# Mutating a minibinder against holo-[acyl-carrier-protein] synthase

The surface that the binder covered on this gammaproteobacterial holo-[acyl-carrier-protein] synthase was built mostly from β-strands. It presented isoleucines and tyrosines among serines and threonines, along with several charged side chains.

Target sequence: MIHGIGTDIVDIRRIQSAVDQFGDRFPARILGQNELTQYGLLSNSGKARFLAKRFSLKEAAAKALGTGFRNGVILKNFNLSHDELGKPLLRLSGKAREIAQANGVNESHVSLSDEKNYTVAYVIMTT

Starting binder, 65 residues: MDLKDVSIEVFFDKDGFLHVILKDKDGKVIDKSVVPSVSPKSDPKDILRVIKEDSKKLIEKYLSS

Backbone model:
């Protein structure tokens, strides 16, 4: 059964502008600690694209959950990882995990369109 | 065109048809796709593939207009 579907579009150039203006405080608001470690190893253009992917995915995931970033659900509750074959996997923690469990959500399906100047994330949560 | 103020909304209607809708900042429909080839009971991977394909078509058409 489908619990919810979420999508989000992010303009990479606006992410780049935010990184340029706010420095390290901007990624620290979006990324968890393991993601921040990966982020720190990237070039400036790679950093903007990495952030755009994570931000769009976390926005889409919050929409799919049905909460947005309300009722204690925060960006860091959503974490993107990859399996051994490079398939993207979404892990929920904190309040987002609690809400997902309460609703019987047992799997999240994610995909990304990664274009020159924008990224789009797509999330389906299933019971 | 500019993606600053556009969003995509995706849902299954009560008849089980998938809607992929491009909206402006005010929620007004710019363009849409209604897809009969998947249902809420379809494999989620197939639903994702269709959402991605149709979203890309809508965005590319918008950017080229």
């Amino acid at each position: 059964m489908i619990h919810g579907i979420g999508t989000d579009i992010v303009d990479i150039r606006r992410i780049q502008s935010a990184v340029d203006q706010f420095g390290d405080r901007f990624p620290a608001r979006i990324l968890g600690q393991n993601e921040l470690t990966q982020y720190g190893l990237l070039s400036n253009s790679g950093k903007a694209r990495f952030l755009a992917k994570r931000f769009s995915l976390k926005e889409a995931a919050a929409k799919a959950l049905g909460t947005g970033f309300r009722n204690g659900v925060i960006l860091k509750n959503f974490n993107l990882s990859h399996d051994e074959l490079g398939k993207p996997l979404l892990r929920l923690s904190g309040k987002a995990r609690e809400i997902a469990q309460a609703n019987g959500v047992n799997e999240s399906h994610v995909s990304l369109s990664d274009e020159k100047n924008y990224t789009v994330a797509y999330v389906i949560m299933t019971t | 065109m500019d993606l600053k103020d556009v969003s995509i909304e995706v849902f299954f209607d009560k008849d089980g048809f998938l809607h992929v809708i491009l909206k402006d900042k005010d929620g007004k429909v710019i363009d849409k796709s209604v897809v009969p080839s998947v249902s809420p009971k379809s494999d989620p991977k197939d639903i994702l593939r269709v959402i991605k394909e149709d979203s890309k078509k809508l965005i590319e058409k918008y950017l080229s207009s």

None of these binders was made or assayed; all structures and binding effects were computed.

In the starting model, the binder's N-terminal loop lay beside target R14 and Y118. Its first strand ran along target I2, I5, T7 and I9, and its helix crossed target H109, S111, Y122 and I124. Each round mutated the parent sequence, meaning the best design so far, and only a predicted improvement replaced it. Residues below belong to the binder unless labelled as the target's.

## Round 1: K4M, I59E, L63R

Carrying K4M, I59E and L63R, the binder formed a far weaker predicted interaction than the parent sequence. M4 settled against target I9, V10 and Y118, and R63 hydrogen-bonded to that tyrosine, but L3 lost its contact there. E59 gave up most of the isoleucine's packing on target I9 and Y118, a patch probably ill suited to a charge.

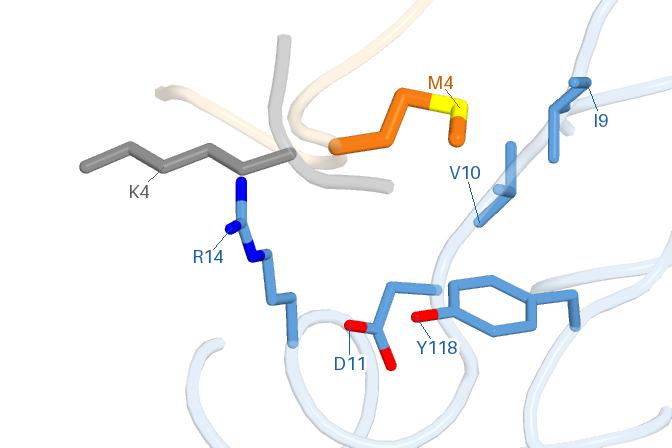
K4M near target I9, V10, R14 and Y118, with the old side chain gray, the new one orange and target residues blue. Dashes in these pictures mark polar contacts in a single prediction; the text counts only contacts that most of the models share.

## Round 2: V10A, R49K

When V10A and R49K were introduced, predicted binding held steady. Alanine only grazed target I5, where valine had packed, suggesting that this strand contact was dispensable. Helix position 49 made no lasting contact with either side chain.

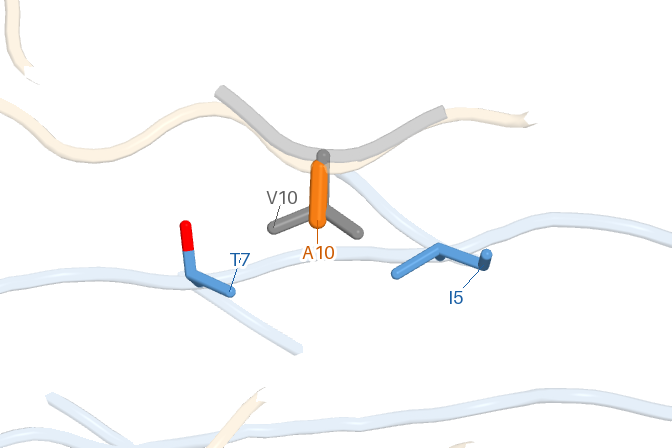
V10A beside target I5 and T7.

## Round 3: K52Y, S55E

The K52Y/S55E variant was dropped, with far worse predicted binding and no reliable placement on the target. In the parent helix, K52 had hydrogen-bonded to target S111 and the backbone of target L112, while S55 rested on target Y122. Losing the lysine's amino group, or crowding a charge against the ring, could have been responsible.

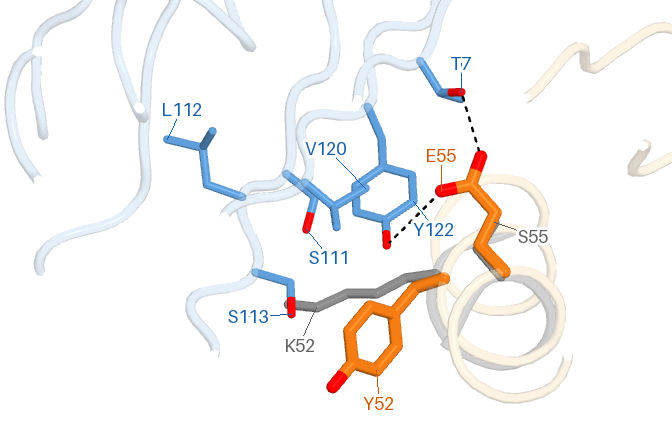
K52Y and S55E with target S111, L112, S113 and Y122.

## Round 4: S7Y, F11Y, I59L

With S7Y, F11Y and I59L, the modelled complex appeared far less stable, and its arrangement was uncertain. Strand positions 7 and 11 had contributed little contact, whereas I59 had packed against target I9 and Y118. Leucine's different branching may have fitted poorly, or the tyrosines may have disturbed the strand.

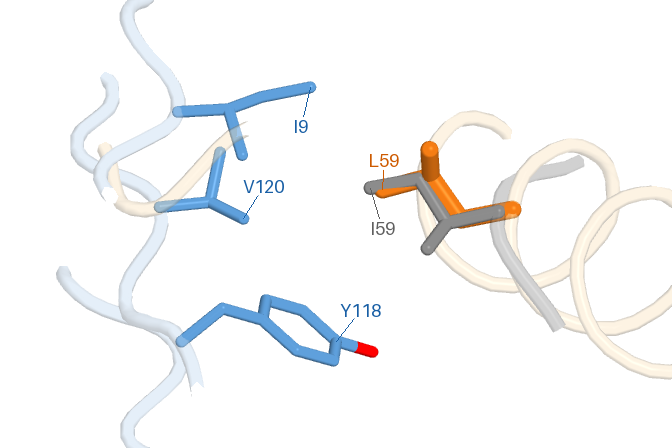
I59L laid onto the earlier design's pose, with target I9, Y118 and V120.

## Round 5: L48V, K52V, L63S

According to the model, L48V, K52V and L63S likely diminished binding greatly, leaving no dependable bound structure. L48 had nestled among target H109, V110, S111, Y122 and I124, and L63 against target Y118. Shorter side chains presumably reached less of this surface, and valine could not supply the hydrogen bonds of K52.

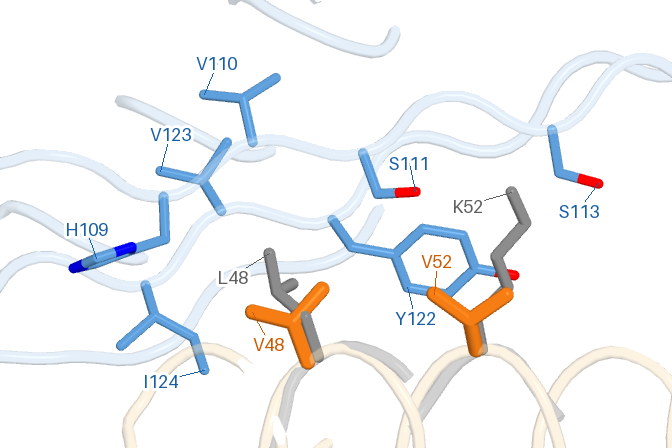
L48V and K52V with target H109, S111, Y122 and I124.

## Round 6: K4R, E9D, L48E

The K4R/E9D/L48E mutant was expected to bind far less avidly than the parent sequence. E48 hydrogen-bonded to target S111 but lost the leucine's broad packing, probably a poor exchange. R4 formed a salt bridge with target D8 while approaching the like charge of target K63. Position 9 still only brushed target T7.

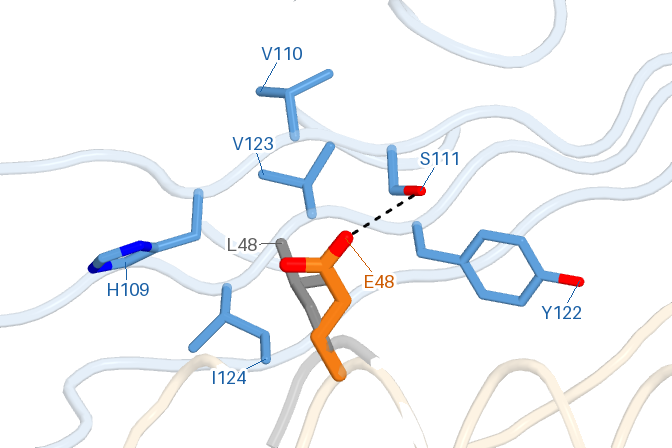
L48E among target H109, S111, Y122 and I124.

## Round 7: K4E, I47T, L48Y

Carrying K4E, I47T and L48Y, the binder had a much weaker predicted interaction and could not be positioned with confidence. I47 and L48 had both covered target I124, so a polar threonine and a bulky tyrosine may have spoiled the fit. Any effect of E4 was obscured.

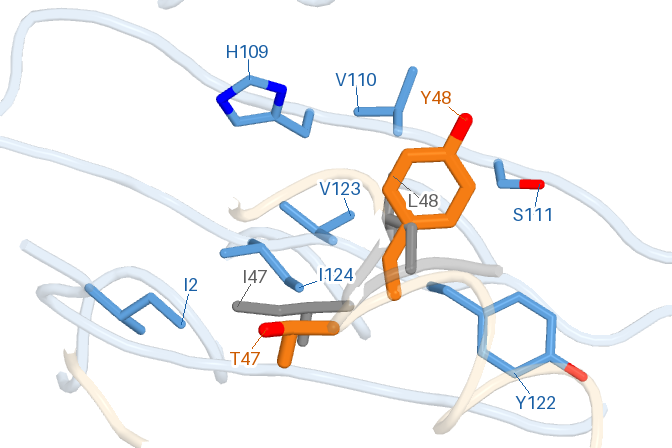
L48Y and I47T with target I2, H109, Y122 and I124.

## Round 8: E9V, V10A, K45E

When E9V, V10A and K45E entered the parent sequence, predicted binding improved, and all three were kept. K45 had made no lasting contact, but E45 reached from the helix to form a salt bridge with target K87 and a hydrogen bond with target H109. These bonds plausibly helped, although their effect was not separated from those of V9 and A10, which only grazed the target.

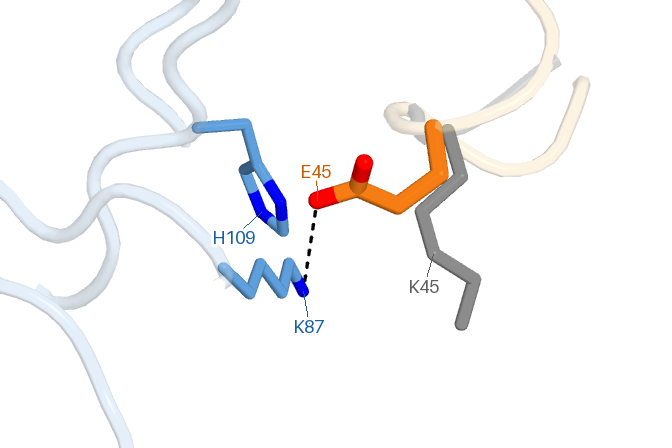
K45E beside target K87 and H109.

## Round 9: D2K, S55R, L63G

The D2K/S55R/L63G variant was discarded, with far poorer predicted binding and no trustworthy pose. D2 and L63 had made little contact in this parent. Arginine may have been too large for the serine's place against target Y122, and glycine may have loosened the helix.

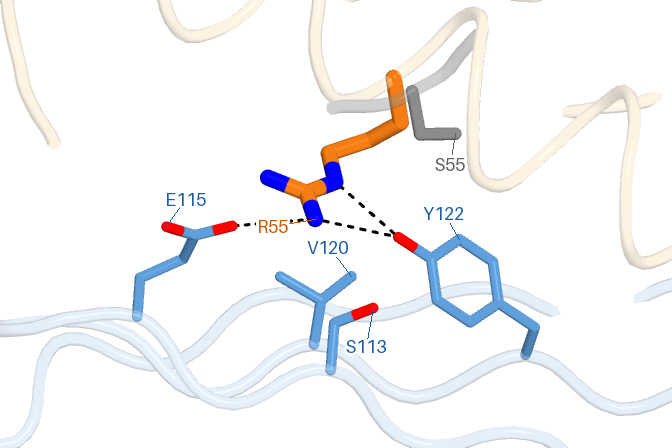
S55R with target S113, E115, V120 and Y122.

## Round 10: M1K, K4D

With M1K and K4D, the modelled complex appeared more stable, and both mutations were carried forward. In the loop, K4 had lain against the positive target R14, and aspartate turned that likely repulsion into a salt bridge. K1 made no persistent contact, though a contribution could not be excluded.

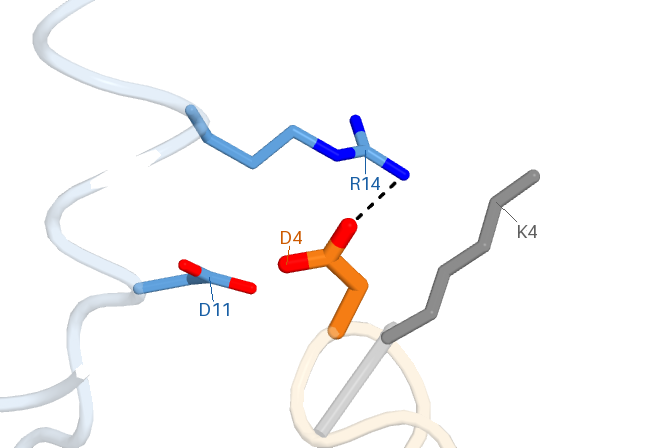
K4D beside target D11 and R14.

## Round 11: I8H, K56S, I59W

The model indicated that I8H, K56S and I59W likely weakened binding sharply. H8 kept the strand's backbone hydrogen bond to target T7 but stopped packing on target I9. S56 lost the lysine's salt bridge to target E115, and W59 lost contact with target Y118. Poorer hydrophobic coverage was a plausible cause.

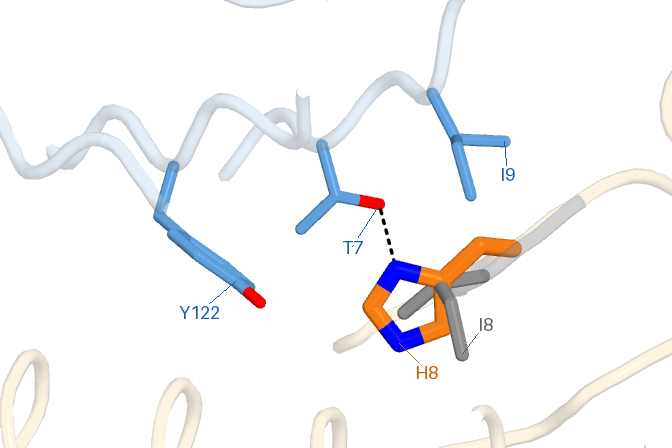
I8H with target T7, I9 and Y122.

## Round 12: D43E, K56L

The D43E/K56L mutant was expected to bind much as the parent sequence did, and was not retained. L56 traded the salt bridge for packing on target S113, E115 and Y118. E60 gained a hydrogen bond to target Y118 but approached the negative target E115, so gains and losses may have cancelled. Loop position 43 stayed out of contact.

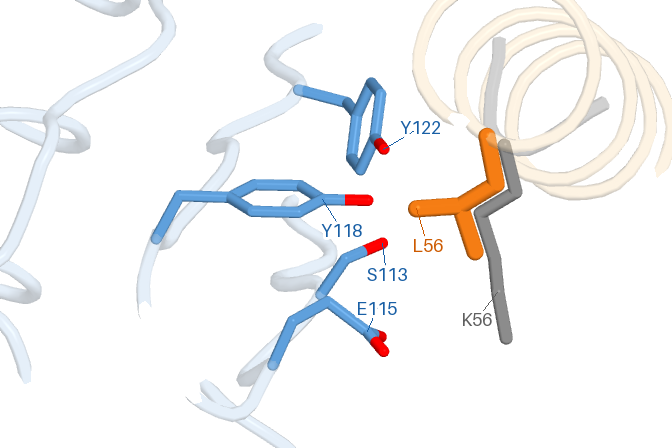
K56L with target S113, E115, Y118 and Y122.

## Round 13: D2N, A10L, E60F

Carrying D2N, A10L and E60F, the binder formed a weaker predicted interaction. L10 packed against target I5 and T7, but I8 lost its backbone hydrogen bond to that threonine, suggesting that the added bulk pushed the strands apart. Neither N2 nor F60 engaged the target.

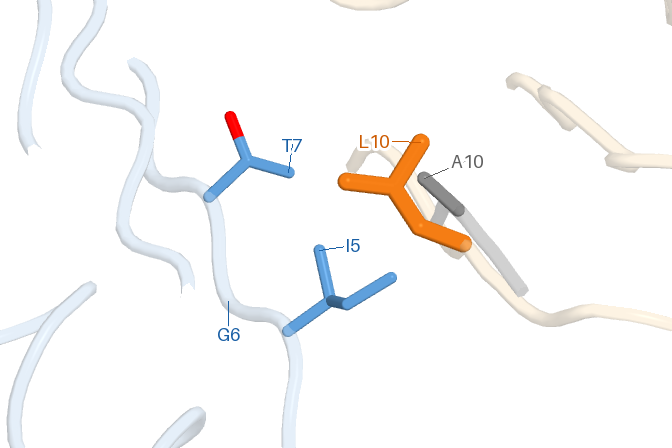
A10L beside target I5, G6 and T7.

## Round 14: G16N, K56L, Y62W

When G16N, K56L and Y62W were introduced, predicted binding improved, giving a new parent sequence. L56 and E60 repeated their contacts from round 12, L3 shifted from target I9 to target D11, and L63 ceased packing on target Y118. Because round 12 had been neutral, and neither N16 nor W62 held a target contact, the interface did not clearly explain the gain.

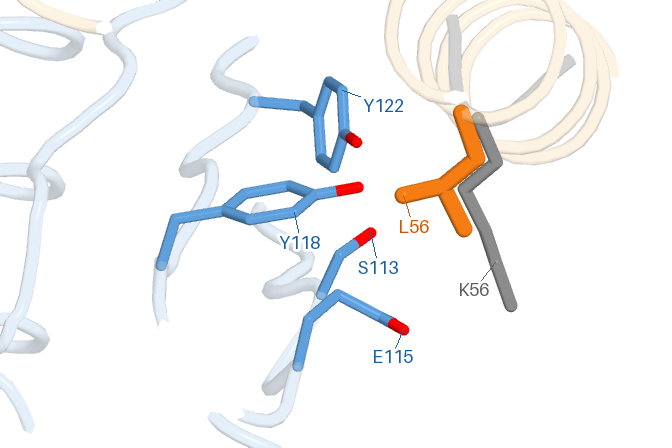
K56L among target S113, E115, Y118 and Y122.

## Round 15: L3A, P44R, K52P

The L3A/P44R/K52P variant was dropped, with far worse computed binding and an unresolved binding mode. L3 had packed on target D11 and Y118, and P44 on target H109 and T126. Besides endangering those contacts, the mutations removed the hydrogen-bonding group of K52 and probably distorted the helix with a proline.

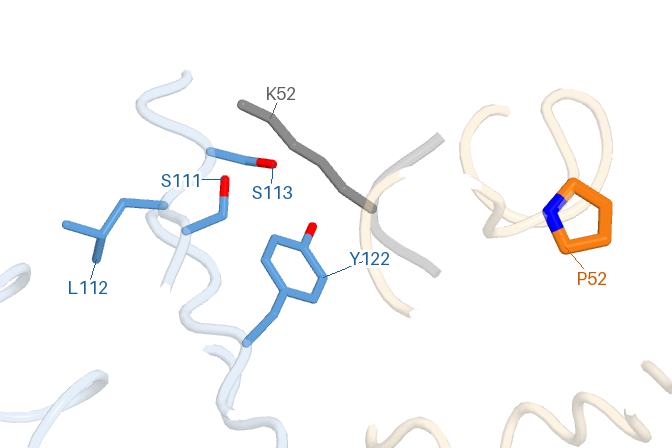
K52P laid onto the earlier design's pose, with target S111, L112, S113 and Y122.

## Round 16: D4K, L58A, E60K

With D4K, L58A and E60K, the modelled complex appeared far less stable. K4 again set a positive charge beside target R14, a likely penalty. K60 exchanged a hydrogen bond to target Y118 for a salt bridge to target E115, and L56 slipped off that tyrosine. Position 58 lay outside the interface, but alanine might have weakened the binder's fold.

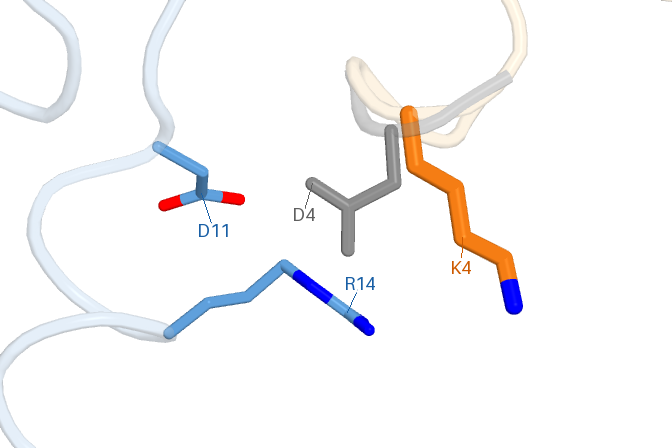
D4K beside target D11 and R14.

## Round 17: D4K, E45K, L56K

By the model's account, D4K, E45K and L56K likely diminished binding. Restoring these lysines recovered the salt bridge to target E115 but removed those to target R14 and K87, apparently an unfavorable trade.

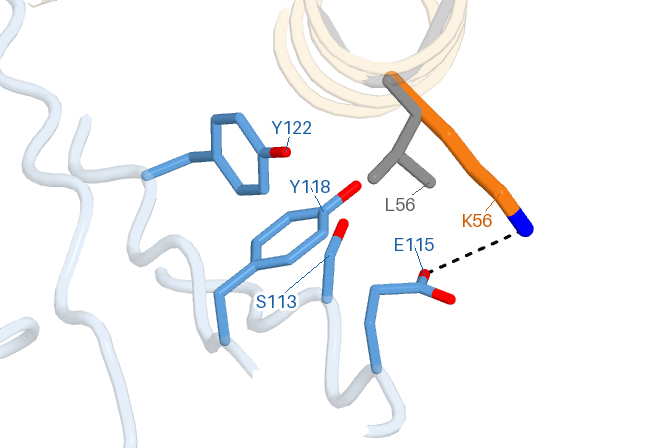
L56K with target S113, E115, Y118 and Y122.

## Round 18: I8A, P40W, L56Y

The I8A/P40W/L56Y mutant was expected to bind less avidly. A8 retained the backbone hydrogen bond to target T7 but no longer packed on it, and Y56 packed only on target E115. Loop position 40 still just brushed target I2. The reduced packing may have contributed.

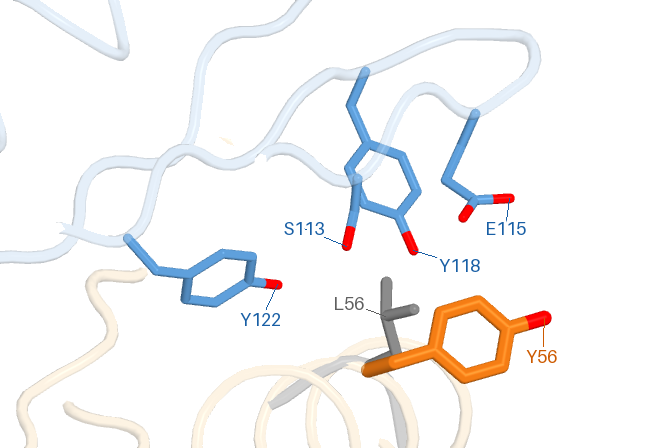
L56Y with target S113, E115, Y118 and Y122.

## Round 19: D4S, F12H, L56G

Carrying D4S, F12H and L56G, the binder roughly matched the predicted binding of the parent sequence, which stayed in place. S4 touched target R14 without a salt bridge, H12 only skimmed target I2 and I5, and G56 lost the leucine's packing. The contacts did not explain this tolerance, but it suggested that none of the lost interactions was essential.

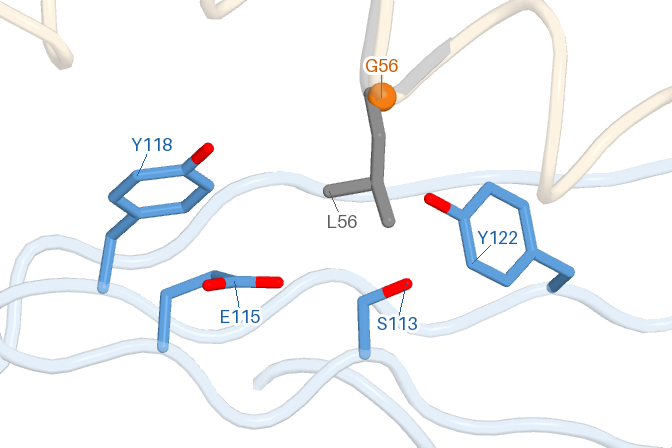
L56G with target S113, E115, Y118 and Y122.

## The resulting design and its lessons

The best design came from round 14. It combined M1K, K4D, E9V, V10A, G16N, K45E, K56L and Y62W, and was predicted to bind far better than the starting binder.

Final sequence: KDLDDVSIVAFFDKDNFLHVILKDKDGKVIDKSVVPSVSPKSDPEDILRVIKEDSLKLIEKWLSS

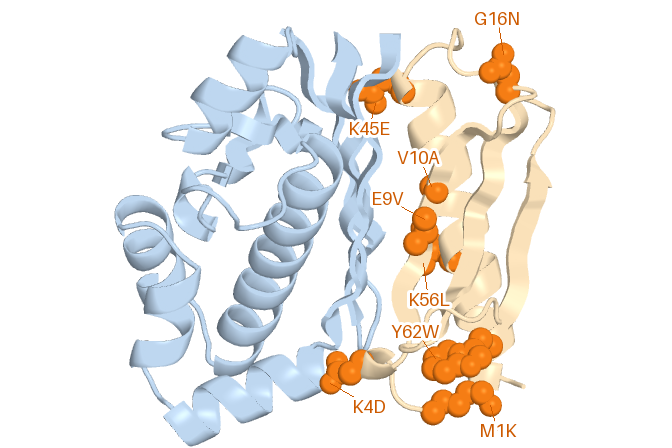
The whole final complex, with the target pale blue, the binder pale orange and side chains that differ from the start as orange spheres.

Because mutations came in groups, preferences at single positions remained inferences. The predictions favored an aliphatic core: I8 on target T7 and I9, with its backbone hydrogen bond intact; I47, L48 and the unvaried I51 across target Y122 and I124; and I59 against target I9 and Y118. They also favored lysine at 52, bonding to target S111 and L112, and a small serine at 55.

Around that core, the predictions preferred glutamate at 45, facing target K87, and aspartate or serine at 4, facing target R14. Position 56 was tolerant, and position 10 accepted alanine or valine. The changes to avoid, judging by predicted binding, were a positive charge at 4, charge or bulk at 55, a larger side chain at 10, and replacement of I8, L48, K52 or I59, even where a new hydrogen bond formed in exchange.